The binder, an antibody Fv, covered a largely helical surface of an antibiotic biosynthesis monooxygenase from Acidovorax sp., together with adjoining loops and strands. All complexes described here were modelled, and every outcome is a prediction rather than a measurement.

Target sequence: MPANHAKTHRATARFRIDKFAAPTPAVDEFVAQMKHLQTTLQAQPGCTHAAVLTDLGGPGRFNVLTWVEWQDQASVDAAAAVMQKQFASSGFDPKAFMQRLGVDGDLGVYAAV

Starting design: VH: QVQLVQSGAEVKKPGSSVKVSCKASGGTFSSGNISWVRQAPGQGLEWMGWINPYYGVTNYAQKFQGRVIITADESSNTAYMELNSLKSEDTAVYYCAKDEAKYDEDTGYYSSDAEVIWGQGTMVTVSS VL: DIVLTQTPLSLPVSLGDQASISCRSSQSLLQYTFFVYLHWYLQKPGQSPKLLIYKVSNRASGVPDRFSGSGSGTDFTLKISRVEAEDLGVYFCSQDLLFQPRTFGAGTKLELK

Here is the predicted structure of the unmutated complex.
Amino acid sequence: MPANHAKTHRATARFRIDKFAAPTPAVDEFVAQMKHLQTTLQAQPGCTHAAVLTDLGGPGRFNVLTWVEWQDQASVDAAAAVMQKQFASSGFDPKAFMQRLGVDGDLGVYAAV
Amino acid sequence: QVQLVQSGAEVKKPGSSVKVSCKASGGTFSSGNISWVRQAPGQGLEWMGWINPYYGVTNYAQKFQGRVIITADESSNTAYMELNSLKSEDTAVYYCAKDEAKYDEDTGYYSSDAEVIWGQGTMVTVSS
Amino acid sequence: DIVLTQTPLSLPVSLGDQASISCRSSQSLLQYTFFVYLHWYLQKPGQSPKLLIYKVSNRASGVPDRFSGSGSGTDFTLKISRVEAEDLGVYFCSQDLLFQPRTFGAGTKLELK
């Protein structure tokens, strides 16, 4: 029974789950950029899963979702610092990107209950 | 450098509507968002919503949802804000504002600044 | 909506004084966006607002270096090292976090004693 391991992992695990409403003509460029950003996140210590998901035509307004799982909060914080440094050095500005593509969304970090 | 010129002052009766225009010149109209912000006399700034002129997508502050309509005409480089069912508390100066996303040829990216470019404002007075 | 609380609401000064204006956010502005989109504007009577400082500490074009911004999390400060007559007016902080309604502080009137 792996229940004890699964319980311990989920007690400290963090889930970064962002939902996006991207205009249909912008979806391909948006998804490509999200996959690119996840390449860096997947390489960070403590990342246990990453995926970019699209909706299957349901009634909700969000059509793209990004999902990244982390071992603990310290891993989330360390990865955020790496990404901030990378954005600063590369000049990538997430706000400018979202505004250019007309993307709206909902960002969040969650813990299992 | 983008410049934003707004339509002139208006006096309106309660229950009517107003439509304020905001014409952009000297830059790229459709890159980034155009926001509408108002300021009642002696009060602070209140964000009303934005439009992405290229994709036509809008986002409205909840306070104005159902009363405000923000549109853009890319062919004339003009954004519009229409506020319906006017009340005396809607008396304010209405501003359009545009972010200035600066393209960096060295990095190939745009960077966002805050709303750098503001129109001159349009006074809307609602009184009987 | 994120509430920005400015203190003081009125700041009487003499020319040449240092001035310091505080902006406190009802929640952290480090909400996993990697940048802190906290800005400062000056509005003189009869004029539209002018951007002074963007992303906490970056001076907008043409803004003198006597203006500086600092802060993190929920607490942000605008400082003027030597107040000049052209600096008089109302100062607003603003947050422009990704996918959040933009909000503004109530303003701080910088005025002569």
């Amino acid at each position: 029974m792996p229940a004890n391991h699964a319980k311990t992992h989920r007690a400290t695990a963090r889930f970064r789950i962002d939902k996006f409403a991207a205009p249909t003509p912008a979806v391909d460029e948006f998804v490509a950029q999200m996959k690119h950003l996840q390449t860096t996140l997947q390489a960070q210590p403590g990342c246990t899963h990453a995926a970019v998901l699209t909706d299957l035509g349901g009634p909700g307004r969000f059509n793209v979702l990004t999902w990244v799982e982390w071992q603990d909060q310290a891993s989330v914080d360390a990865a955020a610092a790496v990404m901030q440094k990378q954005f600063a050095s590369s000049g990538f500005d997430p706000k400018a990107f979202m505004q250019r593509l007309g993307v709206d969304g909902d960002l969040g970090v969650y813990a299992a209950v | 450098q983008v410049q934003l010129v707004q339509s002139g002052a208006e006096v309106k009766k309660p229950g009517s509507s107003v439509k304020v225009s905001c014409k952009a010149s000297g830059g790229t109209f459709s890159s980034g968002n155009i926001s509408w912000v108002r300021q009642a006399p002696g009060q602070g700034l209140e964000w009303m919503g934005w439009i992405n002129p290229y994709y036509g997508v809008t986002n409205y502050a909840q306070k104005f949802q159902g009363r405000v309509i923000i549109t853009a005409d890319e062919s004339s480089n003009t954004a519009y804000m229409e506020l319906n069912s006017l009340k005396s508390e809607d008396t304010a100066v209405y501003y359009c504002a545009k972010d200035e996303a600066k393209y960096d040829e060295d990095t190939g990216y745009y960077s966002s600044d805050a709303e750098v470019i503001w129109g001159q404002g349009t006074m809307v007075t609602v009184s009987s | 909506d994120i509430v920005l609380t400015q203190t003081p609401l009125s700041l009487p000064v003499s020319l040449g004084d240092q001035a310091s204006i505080s902006c406190r956010s009802s929640q952290s502005l480090l909400q996993y966006t990697f940048f802190v989109y906290l800005h400062w504007y000056l509005q003189k009577p009869g004029q539209s607002p002018k951007l002074l400082i963007y992303k906490v500490s970056n001076r907008a074009s043409g803004v003198p270096d006597r203006f500086s911004g600092s802060g993190s999390g929920t607490d942000f400060t605008l400082k003027i090292s030597r107040v000049e007559a052209e600096d008089l007016g109302v100062y607003f902080c603003s947050q422009d976090l990704l996918f959040q309604p933009r909000t503004f502080g109530a303003g701080t009137k910088l005025e002569l004693k």

Residues are numbered sequentially along each chain, not by an antibody scheme. Binder residues are marked heavy or light, and unmarked residues belong to the target. Each variant was built on and compared with the incumbent, the best design up to that point.

## Variant 1

Mutating heavy asparagine 52 to lysine and light tyrosine 37 to lysine was strongly disfavored by the calculation. Heavy Lys52 lost the asparagine's hydrogen bond to the Gln99 backbone. Light Lys37 traded hydrogen bonds with Asp93 and the Lys95 backbone for a salt bridge to Asp93, while light Lys55 lost its own bridge there. The added charge apparently only displaced an existing partner.

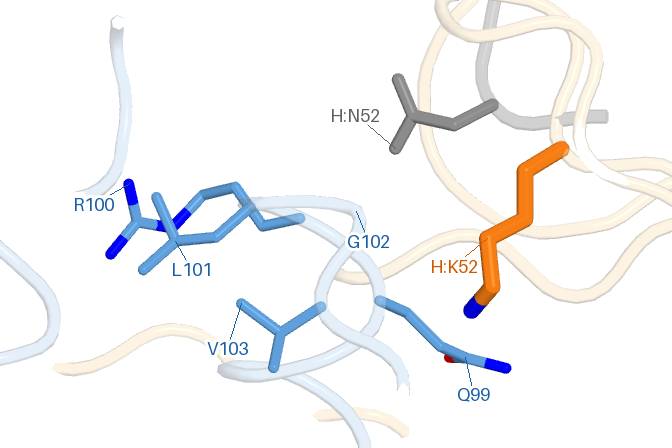
Heavy asparagine 52 to lysine near Gln99 and Gly102, with the old side chain gray, the new one orange and target residues blue. In every panel, a dashed line is a polar contact in that particular model; only those that persist from model to model count as bonds in the text.

## Variant 2

Heavy asparagine 59 to glycine, heavy aspartate 99 to threonine, light tyrosine 32 to glutamine and light phenylalanine 35 to valine left the modelled interface essentially unchanged. The heavy mutations removed hydrogen bonds to Asp104 and Gln99, suggesting that neither was essential. Light Gln32 kept the backbone hydrogen bond to Arg16, and the smaller light Val35 still reached Phe87 and Pro94.

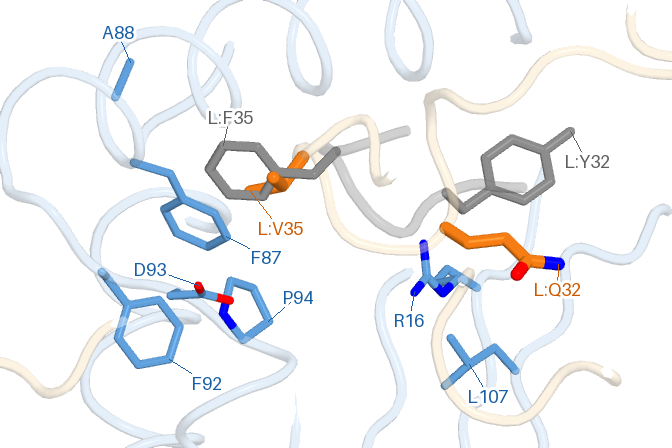
Light phenylalanine 35 to valine and tyrosine 32 to glutamine, with Arg16, Phe87 and Pro94.

## Variant 3

With heavy tyrosine 55 to glycine, light tyrosine 32 to leucine, light threonine 33 to tryptophan and light phenylalanine 99 to tryptophan, the modelled interface deteriorated sharply. The binder shifted, and although light Trp99 kept the phenylalanine's contacts, light Leu32 no longer bonded to Arg16. Glycine at heavy 55 gave up all packing against Pro23, Pro25, Ala26 and Leu101, a plausible contributor.

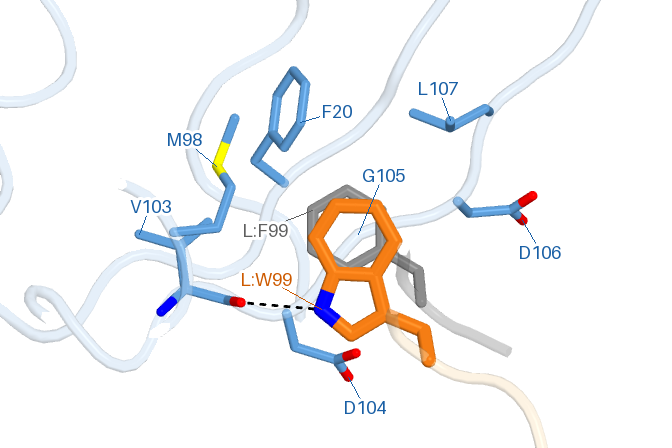
Light phenylalanine 99 to tryptophan among Phe20, Met98, Val103 and Leu107.

## Variant 4

The combination of heavy asparagine 33 to tyrosine, light glutamine 31 to histidine, light tyrosine 32 to glycine and light phenylalanine 34 to tyrosine was computed to be unfavorable. Light Tyr34 preserved the contacts along the Ala80 to Phe87 helix. Light Gly32 kept the Arg16 bond but lost Val109, and glycine's flexibility may have loosened CDR-L1.

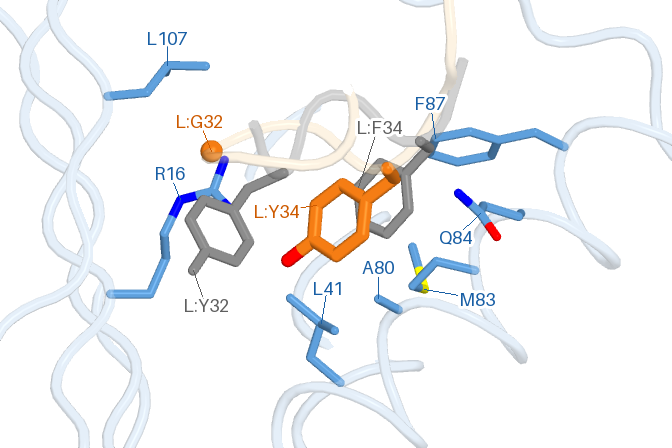
Light phenylalanine 34 to tyrosine and tyrosine 32 to glycine, with Arg16, Met83 and Phe87.

## Variant 5

Heavy tyrosine 109 to valine, light glutamine 31 to tryptophan, light aspartate 96 to leucine and light leucine 98 to glutamate gave a design expected to be a weaker binder. Light Leu96 lost the salt bridge and backbone hydrogen bond to Lys95, and heavy Val109 lost Ser90. Light Glu98 no longer reached Pro94 or Leu107 and placed a charge beside nonpolar Met98, probably a poor match.

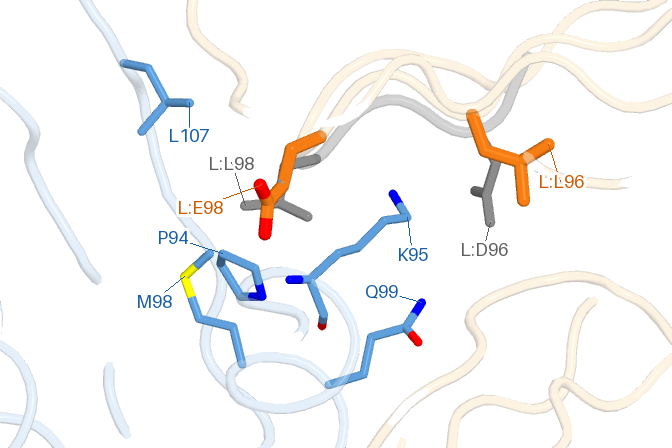
Light leucine 98 to glutamate and aspartate 96 to leucine, with Pro94, Lys95 and Met98.

## Variant 6

The calculation neither favored nor disfavored heavy serine 112 to arginine combined with light threonine 33 to tyrosine, light aspartate 96 to glycine and light arginine 102 to serine. Heavy Arg112 lost the serine's hydrogen bonds to Asp93, and light Gly96 held Lys95 only through its backbone. New packing of light Tyr33 against Leu41, Ala80 and Met83 may have compensated.

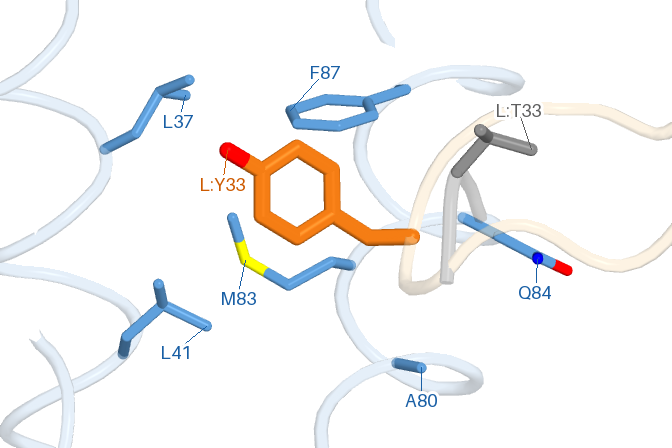
Light threonine 33 to tyrosine near Leu41, Ala80 and Met83, with the old binder superposed on the new pose.

## Variant 7

Heavy tyrosine 109 to arginine with light threonine 33 to valine was about level by the score. In CDR-H3, heavy Arg109 retained Ser90 but lost Gly91 and Phe92. Light Val33 gained nonpolar contact with Ala80 and Met83, while light Tyr32 lost its Arg16 bond, so gains and losses seemingly cancelled.

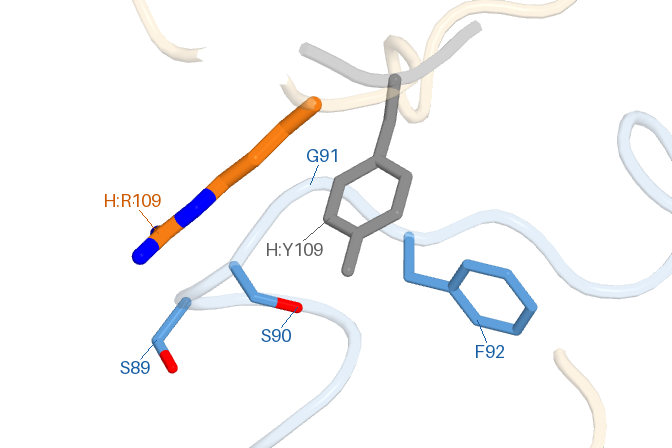
Heavy tyrosine 109 to arginine beside Ser90, Gly91 and Phe92.

## Variant 8

Mutating heavy tyrosine 55 to isoleucine and heavy tyrosine 109 to valine was inferior by the score. Heavy Ile55 touched Pro23 and Gly102 but no longer Pro25, Ala26 or Leu101, and heavy Val109 again lost Ser90. Short, branched side chains probably could not span the surfaces that the rings had covered.

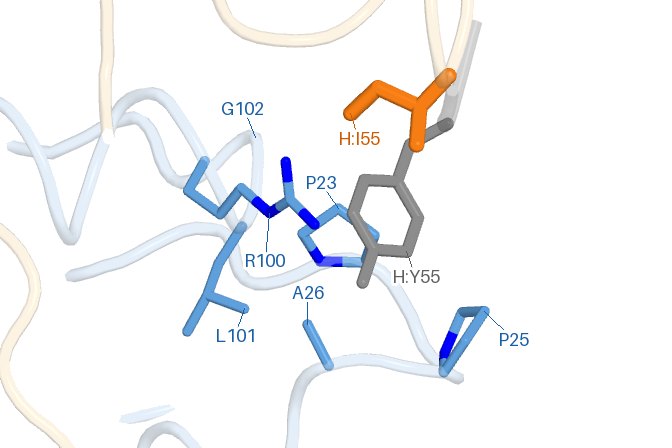
Heavy tyrosine 55 to isoleucine near Pro23, Pro25 and Leu101.

## Variant 9

Light tyrosine 32 to threonine and light leucine 98 to glutamine caused the modelled interface to deteriorate. Light Thr32 exchanged Arg16 and Val109 for Leu107. Light Gln98 kept only Lys95, losing Pro94, Met98 and Leu107, and two nearby hydrogen bonds to Lys95 disappeared. Even an uncharged polar group seemed ill suited to this nonpolar patch.

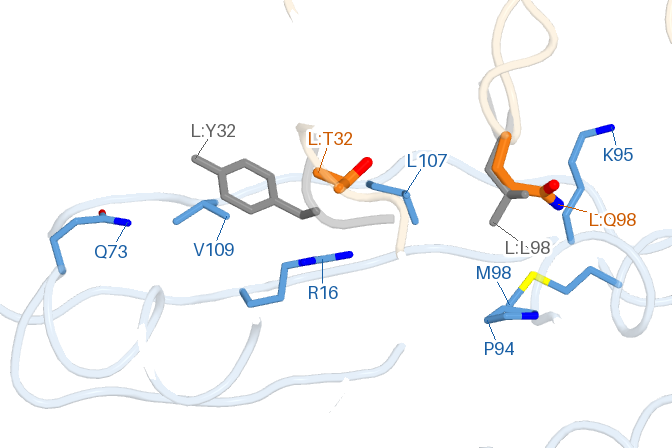
Light tyrosine 32 to threonine and leucine 98 to glutamine, with Arg16, Met98 and Leu107.

## Variant 10

Light threonine 33 to serine and light phenylalanine 34 to tyrosine were favored by the calculation, and this variant became the incumbent. Light Ser33 only grazed the target. Light Tyr34 kept the packing on Ala80, Met83 and Phe87 but lost the backbone hydrogen bond to Gln84, while light Phe35 gained contact with Asp93. These small shifts did not clearly explain the gain.

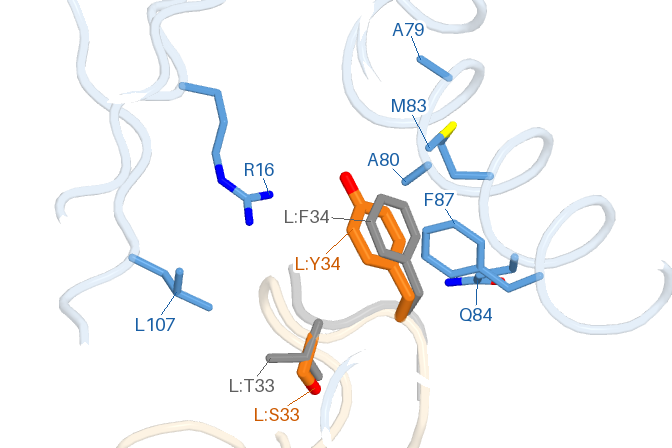
Light phenylalanine 34 to tyrosine and threonine 33 to serine, with Ala80, Met83 and Phe87.

## Variant 11

Heavy serine 112 to histidine with light leucine 98 to proline was computed to be unfavorable. Heavy His112 swapped its hydrogen bonding from Asp93 to Gln99, and light Pro98 lost Pro94 and Leu107. Light Arg102 also came near the like-charged Lys95. Since variant 6 had tolerated losing the serine's bonds, the proline was the likelier cause.

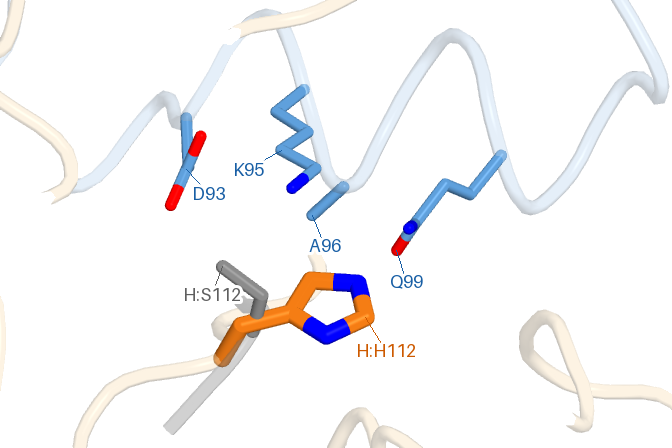
Heavy serine 112 to histidine among Asp93, Ala96 and Gln99.

## Variant 12

After heavy valine 116 to isoleucine, light phenylalanine 35 to isoleucine, light valine 36 to threonine and light arginine 102 to glutamate, the modelled interface improved, and all four were carried forward. Only light Ile35 contacted the target, keeping Phe87, Asp93 and Pro94. Heavy Asp113 gained a salt bridge to Lys95. Reversing the charge at light 102 may have suited that lysine, but the effect was not isolated.

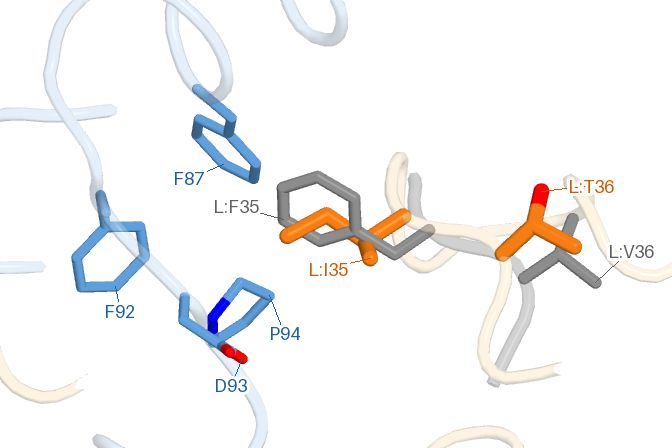
Light phenylalanine 35 to isoleucine and valine 36 to threonine, with Phe87, Asp93 and Pro94.

## Variant 13

Heavy aspartate 113 to glycine and light leucine 97 to valine produced a design expected to be a stronger binder, which replaced the incumbent. Lys95 lost its salt bridges to both heavy Asp113 and light Asp96, and light Val97 merely brushed it. The contacts did not account for the improvement, though they suggested that these bridges were dispensable.

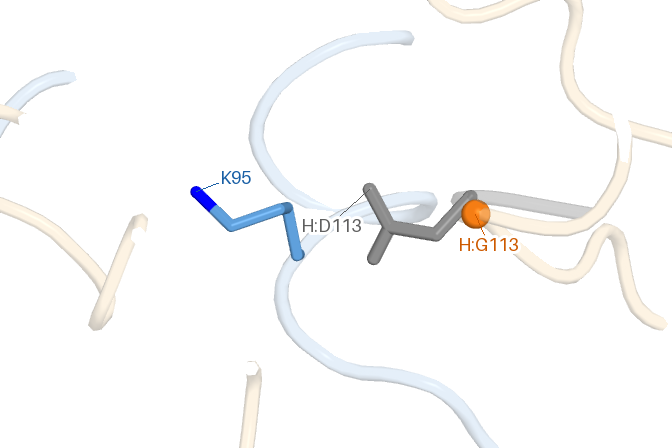
Heavy aspartate 113 to glycine near Lys95.

## Variant 14

Light tyrosine 32 to glycine together with light isoleucine 35 to glycine was disfavored by the calculation. In the incumbent, light Tyr32 had bonded to Arg16 and lain across Leu107, Gly108 and Val109, while light Ile35 covered Asp93 and Pro94. The glycines lost nearly all of this, and new packing by light Ser33 and light Tyr34 apparently could not compensate.

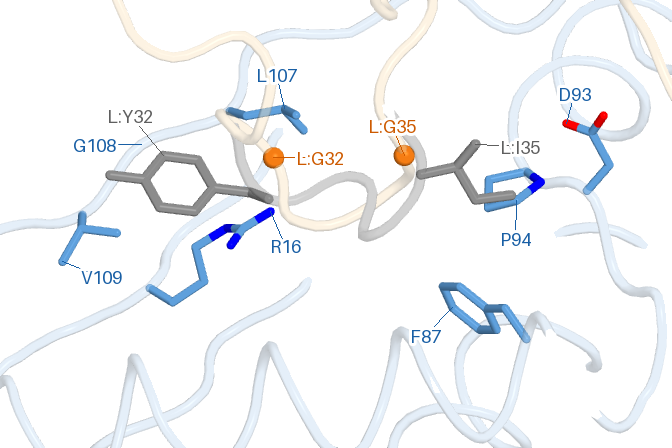
Light tyrosine 32 and isoleucine 35 to glycine, with Arg16, Pro94 and Val109.

## Variant 15

Heavy glycine 32 to asparagine, heavy glutamate 100 to aspartate, light tyrosine 34 to phenylalanine and light isoleucine 35 to phenylalanine were together inferior by the score. The heavy positions made little or no contact, and light Phe35 matched the isoleucine's. Lacking a hydroxyl, light Phe34 lost the hydrogen bond to Arg16 that the incumbent's tyrosine made, and it also left Ala80. No single mutation could be assigned the decline.

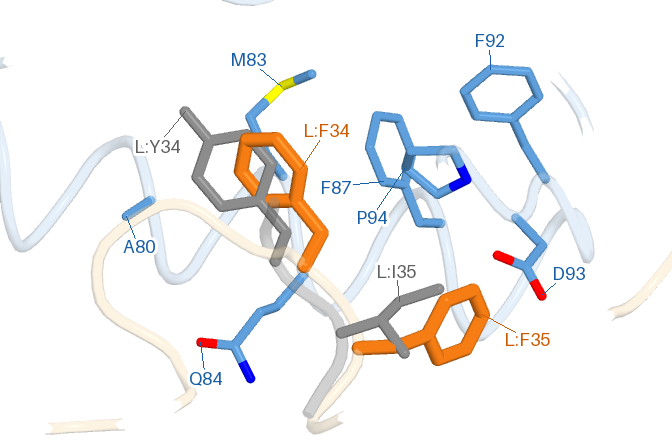
Light tyrosine 34 and isoleucine 35 to phenylalanine, with Met83, Phe87 and Pro94.

## Variant 16

Heavy serine 111 to isoleucine with light tyrosine 34 to threonine was computed to be roughly neutral. Heavy Ile111 remained peripheral. Light Thr34 also lost Arg16 and Ala80 while keeping Met83, Gln84 and Phe87, and light Asp96 regained its Lys95 salt bridge. The Arg16 bond alone was therefore unlikely to explain variant 15.

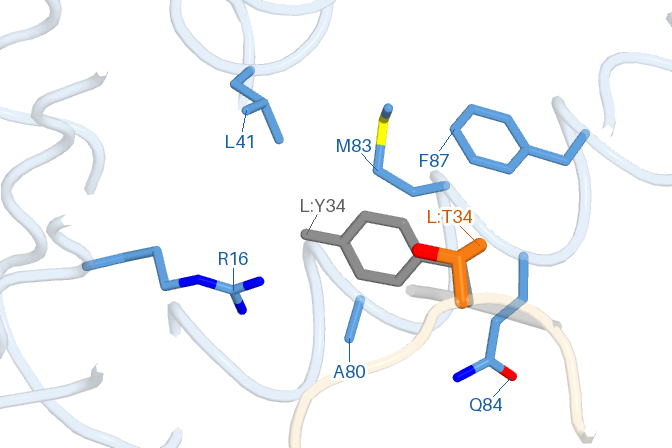
Light tyrosine 34 to threonine near Arg16, Met83 and Phe87.

## Variant 17

Four light mutations, leucine 30 to asparagine, tyrosine 37 to glutamate, lysine 55 to tyrosine and phenylalanine 99 to asparagine, gave a design expected to be a much weaker binder. Light Asn30 left Gln84, light Glu37 bridged to Lys95 but lost Asp93, and light Tyr55 replaced the Asp93 salt bridge with a hydrogen bond. Light Asn99 bonded to Gly105 and Asp106 but vacated the patch around Phe20, Met98, Val103 and Leu107. The new polar contacts probably could not repay that lost burial.

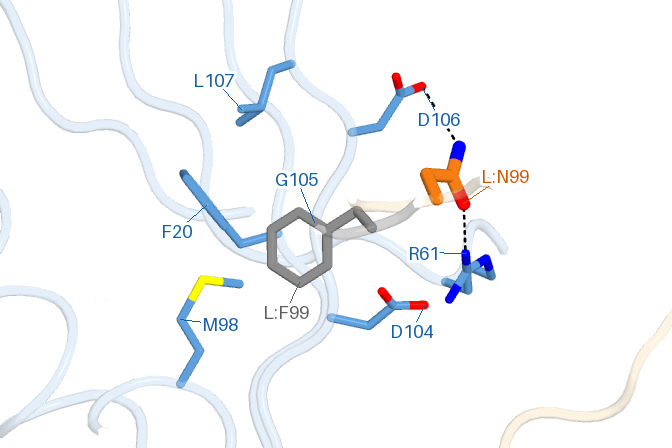
Light phenylalanine 99 to asparagine near Phe20, Met98, Gly105 and Asp106.

## Final design

Variant 13, which included the mutations of variants 10 and 12, was the best design. It was far superior to the start by the score, and its interface was predicted with confidence.

Final sequence: VH: QVQLVQSGAEVKKPGSSVKVSCKASGGTFSSGNISWVRQAPGQGLEWMGWINPYYGVTNYAQKFQGRVIITADESSNTAYMELNSLKSEDTAVYYCAKDEAKYDEDTGYYSSGAEIIWGQGTMVTVSS VL: DIVLTQTPLSLPVSLGDQASISCRSSQSLLQYSYITYLHWYLQKPGQSPKLLIYKVSNRASGVPDRFSGSGSGTDFTLKISRVEAEDLGVYFCSQDVLFQPETFGAGTKLELK

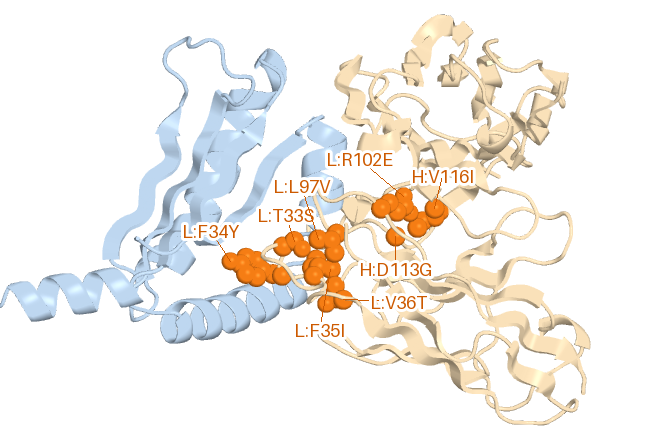
The final complex, with the target pale blue, the binder pale orange and side chains differing from the start as orange spheres.

## What the target wanted

The predictions favored nonpolar coverage of the patch around Met98 and Leu107, with leucine at light 98 and phenylalanine at light 99. They also favored tyrosine at heavy 55 against Pro23, Pro25 and Leu101, and at light 37, hydrogen bonding to Asp93 and the Lys95 backbone. Every variant altering one of these positions fared worse, although always alongside other mutations. Heavy Asn52 at the Gln99 backbone and light Lys55 at Asp93 added polar support.

In CDR-L1, the preferred arrangement was tyrosine at light 32 beside Arg16, tyrosine at light 34 along the Met83 helix and isoleucine at light 35 over Pro94, though glutamine, threonine and valine, respectively, were tolerated. The gains came from conservative changes in this loop and mutations at the margins of the interface. The calculations argued against glycine at light 32, valine at heavy 109, polar groups on the nonpolar patch, and giving up established packing or hydrogen bonds for salt bridges to Asp93 or Lys95.